Engineer: The target is the transcription antitermination protein NusB from Planctomycetota: MKIDRAARRCALQAMYQFDADEAADHEVVEETLEGSGAERSAQSTGFSLATKAWDAHERNDLEINQVSSEWPIRRQPMVDRNVIRLALYEIKEGVTPMKVAINEAVELAREFGGEKSPGFVNAVLDELAKLGGEDAAIPSESDS

The starting nanobody, numbered sequentially along its chain, is: EVQLVESGGGLVQAGGSLRLSCVASGISYRLAAVAWYRQPPGNERDWVATIGPRGIKYADSVKGRFTVSRDNAKNTLYLQMNSLEPEDTATYYCWDPSRIIWGQGTLVTVSS

Analyst: All structures and binding effects here are computed predictions, untested by experiment.

Engineer: The first round is P97S. The binder's Pro97, in CDR3, rests against the target's Thr32. What does serine do?

Analyst: It is expected to hurt badly. No reliable pose emerges, but a small polar side chain may be a poor substitute for proline's nonpolar ring.

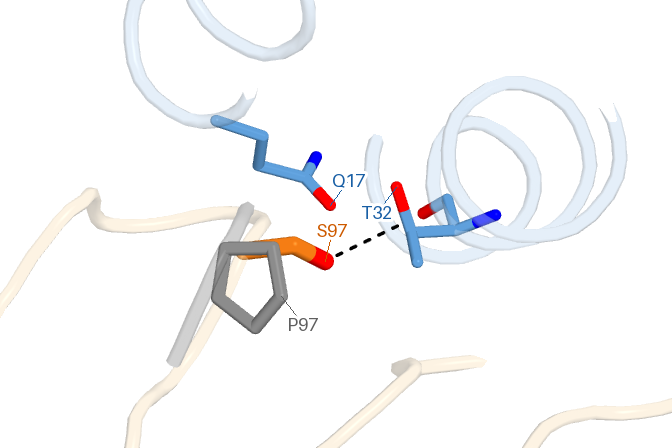
P97S beside target Gln17 and Thr32, with the old side chain gray, the new one orange and target residues blue. The close-ups each come from a single predicted structure, whose polar contacts are dashed; the text goes by what most predictions agree on, which may be fewer bonds.

Engineer: What about R54F? In CDR2, Arg54 touches the target's Glu31 and forms a salt bridge with its Glu34.

Analyst: This should hurt greatly. The pose is uncertain, though phenylalanine offers these acidic neighbors no opposite charge, which is a likely cause.

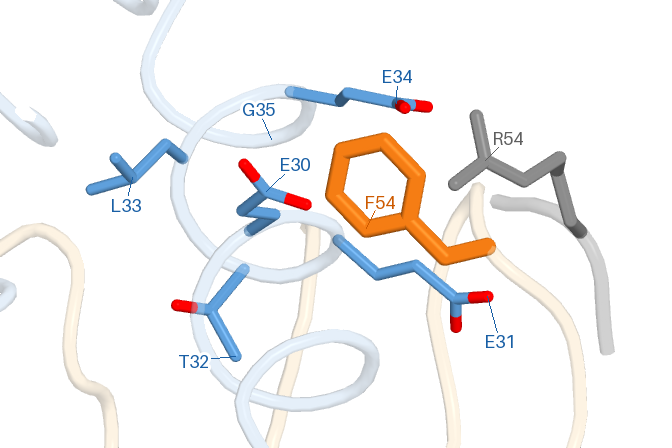
R54F overlaid on the earlier pose, near target Glu31 and Glu34.

Engineer: And A32T, where the CDR1 alanine lies against the target's Gly35?

Analyst: The mutation is expected to hurt. Its contacts cannot be placed reliably; perhaps threonine's branch fits poorly so near the target's backbone.

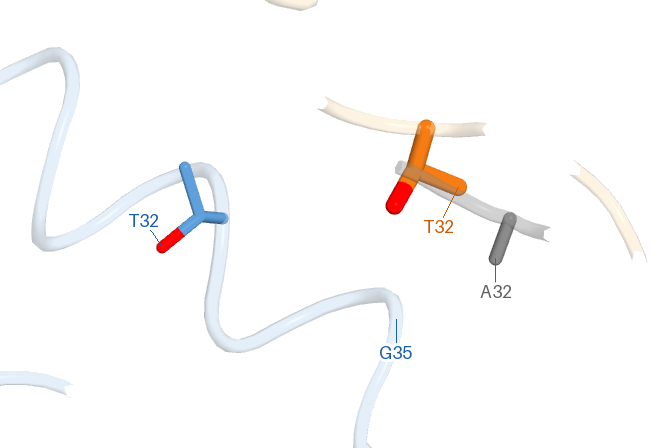
A32T with target Thr32 and Gly35.

Engineer: P97A returns to the proline on the target's Thr32. How does alanine fare?

Analyst: It is predicted to hurt, though less than serine. There is no dependable pose, but a methyl group may preserve some of the nonpolar contact.

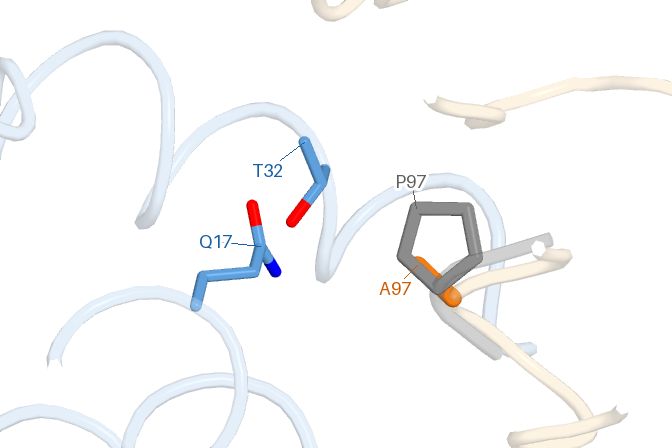
P97A with target Gln17 and Thr32.

Engineer: K57E changes a CDR2 lysine that pairs with the target's Glu27 and leans on its Val28. What follows?

Analyst: Reversing the charge is expected to hurt severely. The geometry is unresolved, but glutamate would plausibly turn attraction to this acidic patch into repulsion.

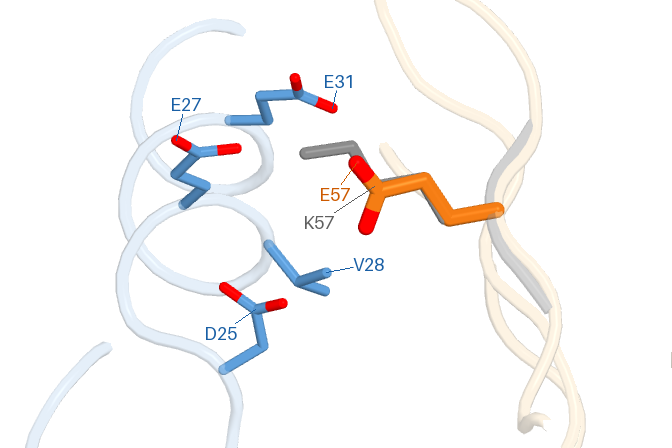
K57E overlaid on the earlier pose, near target Asp25, Glu27, Val28 and Glu31.

Engineer: How about R54K, at the arginine contacting the target's Glu31 and Glu34?

Analyst: Lysine should hurt, less drastically than phenylalanine. With no trustworthy pose, I can only infer that positive charge is useful and that arginine's reach or broad hydrogen-bonding tip also matters.

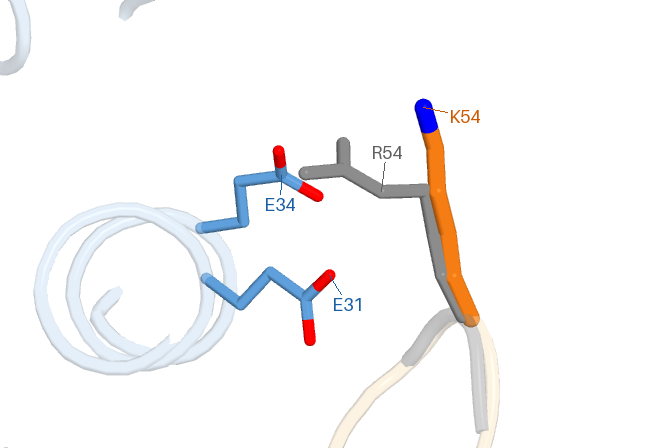
R54K overlaid on the earlier pose, near target Glu31 and Glu34.

Engineer: In CDR3, Trp95 sits against the target's Tyr16. What happens with W95I?

Analyst: Expect it to hurt a great deal. The binder's placement is uncertain; isoleucine probably cannot replace the broad aromatic surface meeting that tyrosine.

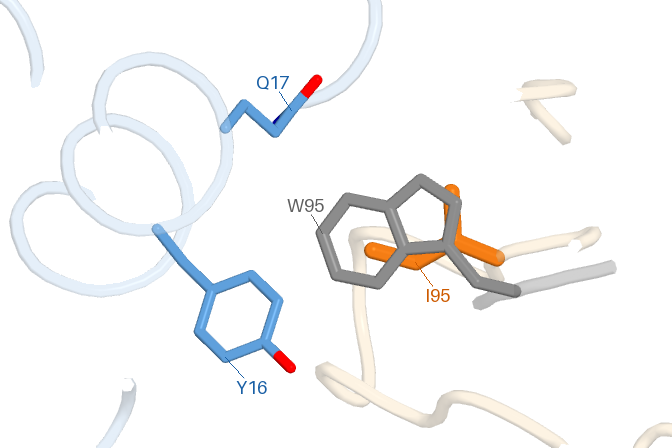
W95I with target Tyr16 and Gln17.

Engineer: S98N alters a CDR3 serine with a backbone hydrogen bond to the target's Gln13. What is the effect?

Analyst: It is expected to help, and becomes the baseline. Asn98 keeps that bond, adds another to Gln13 and one to the target's Thr32 backbone, and touches its Gly35 and Ser36. The amide, both donor and acceptor, seems to bridge groups beyond serine's reach.

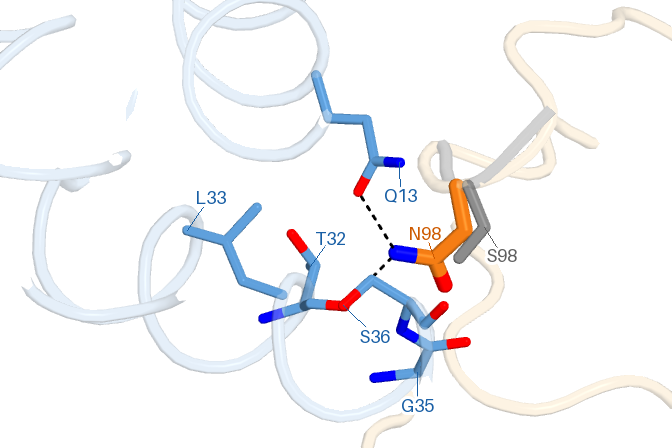
S98N with target Gln13, Thr32, Gly35 and Ser36.

Engineer: On that baseline, what does A33S do? This CDR1 alanine contacts the target's Thr32.

Analyst: Predicted binding is about the same, so alanine stays. Serine keeps the contact and hydrogen-bonds to Thr32's backbone, while the binder's Tyr37 meets the target's Asp21. The new bond may only repay the cost of stripping water from the hydroxyl.

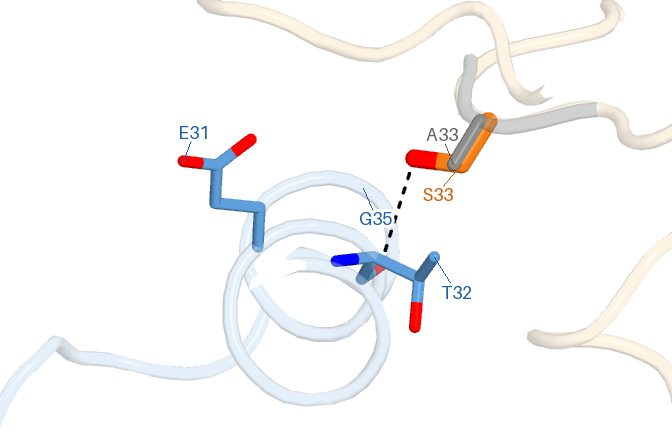
A33S with target Glu31, Thr32 and Gly35.

Engineer: Gly52 in CDR2 has no consistent contact with the target. What comes of G52T?

Analyst: Threonine should help, and it joins S98N in the baseline. It settles against the target's Glu31 and Thr32, probably filling unused space. Framework Tyr37 also meets the target's Asp21, though that contact came with no net benefit in the previous round.

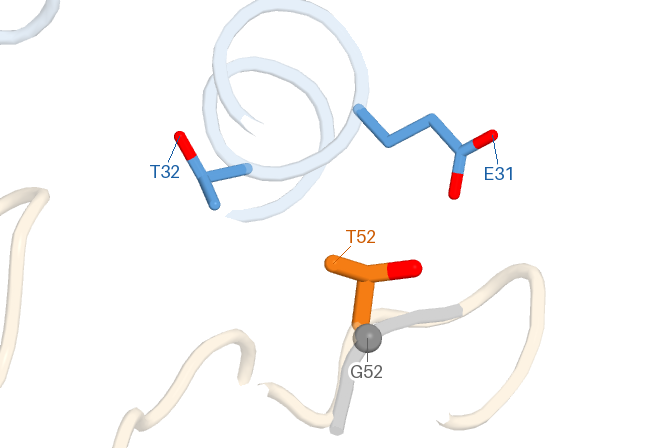
G52T with target Glu31 and Thr32.

Engineer: The binder's Pro97 now touches the target's Gln17 as well as Thr32. What about P97G?

Analyst: That is expected to hurt sharply. Glycine only grazes the target's Gln13, and the binder's Asn98 loses a hydrogen bond to that residue. In the framework, Tyr37 shifts from the target's Asp21 to Ala20, and Trp47 meets Asp21. Removing the ring likely leaves a gap and loosens the loop.

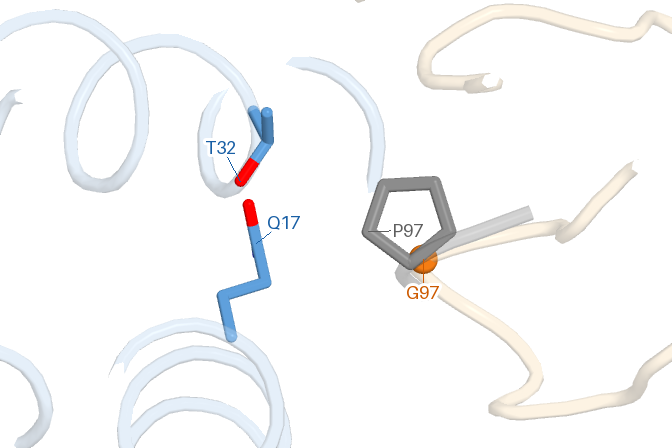
P97G with target Gln17 and Thr32.

Engineer: And A32N, at the alanine against the target's Gly35?

Analyst: The prediction is essentially unchanged, so the baseline stands. Asparagine keeps the contact and hydrogen-bonds to Gly35's backbone, for no clear gain. Its tolerance suggests that threonine's trouble was shape more than size, although the baselines differ.

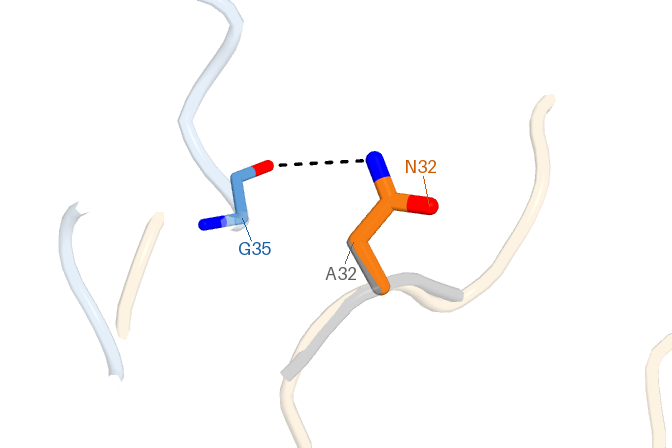
A32N with target Gly35.

Engineer: P97V replaces the proline lying against the target's Gln17 and Thr32. How does it compare?

Analyst: Valine is expected to help and is carried forward. It touches the same residues, while the binder's Trp95 gains contact with the target's Ala20. Given serine, alanine and glycine, this position seems to need nonpolar bulk more than proline's rigidity.

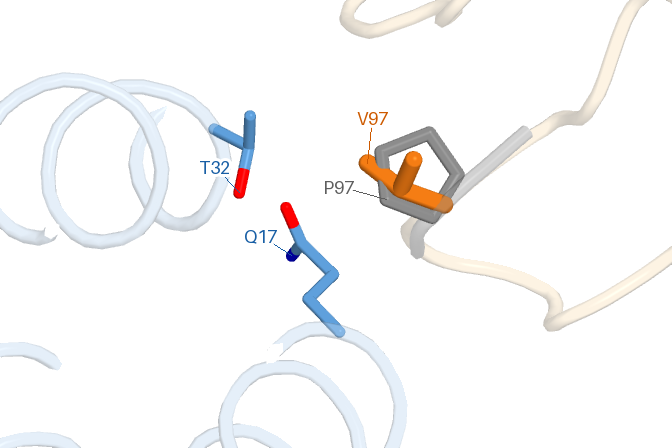
P97V with target Gln17 and Thr32.

Engineer: What of T50F, at a CDR2 threonine resting on the target's Val28?

Analyst: It should hurt heavily. Phenylalanine reaches both Val28 and Thr32 on the target, but the binder's Trp95 loses the target's Ala20. The large ring may wedge the surfaces apart despite its added contact.

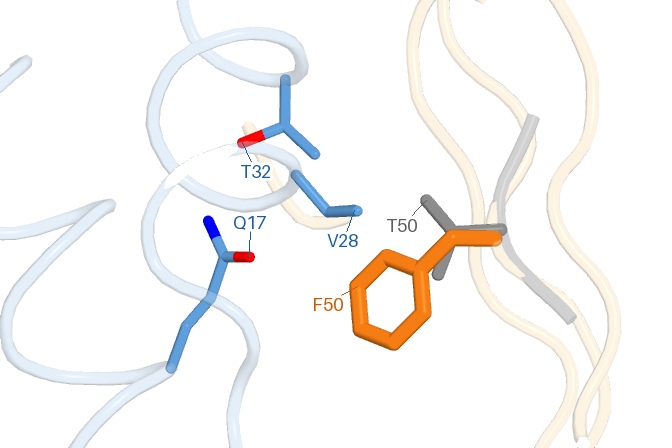
T50F with target Gln17, Val28 and Thr32.

Engineer: The binder's Asn98 hydrogen-bonds to the target's Gln13 and Thr32 and touches its Gly35 and Ser36. What does N98E do?

Analyst: Glutamate is predicted to hurt. Only the backbone bond to Gln13 and the Ser36 contact remain. The binder's Tyr37 also lets go of the target's Asp21, and its Thr52 loses a hydrogen bond to the target's Glu31. A carboxylate cannot donate hydrogen bonds, which probably breaks the amide's network.

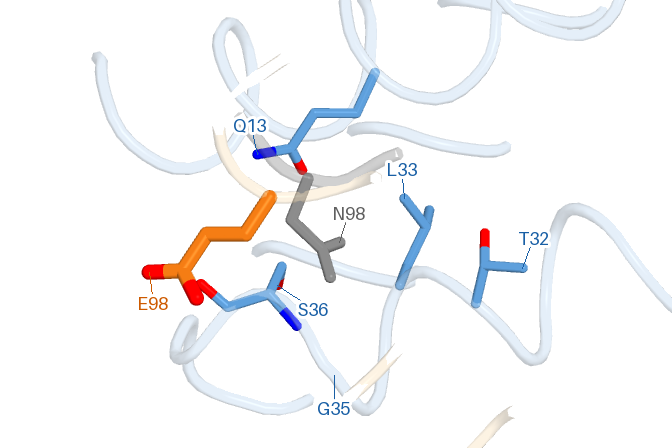
N98E with target Gln13, Thr32, Gly35 and Ser36.

Engineer: Ile100 in CDR3 nestles among the target's Leu12, Gln13, Tyr16 and Phe112. How does I100D fare?

Analyst: This mutation is expected to hurt greatly. Aspartate contacts only Tyr16. Backbone hydrogen bonds link binder positions 97 and 100 to that tyrosine, but framework Trp102 loses both its bond and its packing there. Placing a charge in a largely hydrophobic pocket is the likely cost.

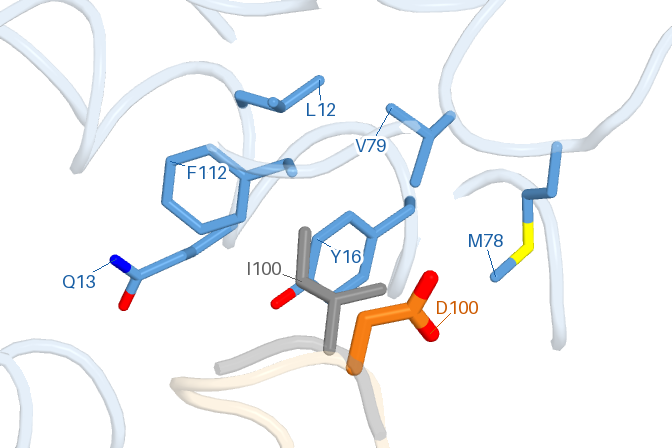
I100D with target Leu12, Gln13, Tyr16 and Phe112.

Engineer: Which design comes out best overall?

Analyst: The one carrying G52T+P97V+S98N. Its predicted binding is far better than the start's, and its interface is modeled with confidence. The sequence is: EVQLVESGGGLVQAGGSLRLSCVASGISYRLAAVAWYRQPPGNERDWVATITPRGIKYADSVKGRFTVSRDNAKNTLYLQMNSLEPEDTATYYCWDVNRIIWGQGTLVTVSS

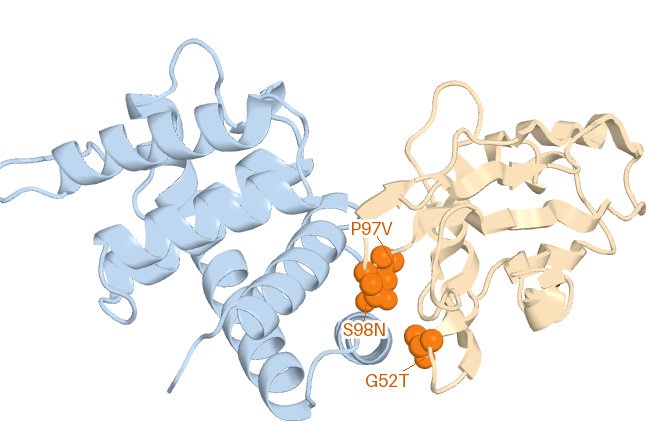
The whole final complex, with the target pale blue, the binder pale orange and side chains that differ from the start as orange spheres.

Engineer: So what does this target want from a binder?

Analyst: The predictions favor a nonpolar CDR3 face around the target's Tyr16: a broad aromatic at binder position 95, a hydrophobic side chain at 100 reaching the target's Leu12 and Phe112, and valine-like bulk at 97 against its Gln17 and Thr32. Alongside these, they favor an amide at 98 linking the target's Gln13 to its Thr32 backbone.

In CDR2, they favor positive charges facing the target's acidic helix, with arginine at 54 and lysine at 57, plus compact threonines at 50 and 52. Framework Tyr37 and Trp102 also make modeled contacts, though no mutation tests them directly.

They disfavor acidic residues at binder positions 57, 98 and 100, small side chains at 97, phenylalanine at 50 or 54, and threonine at 32. Extra hydrogen bonds from CDR1 to the target's backbone bring no clear predicted benefit.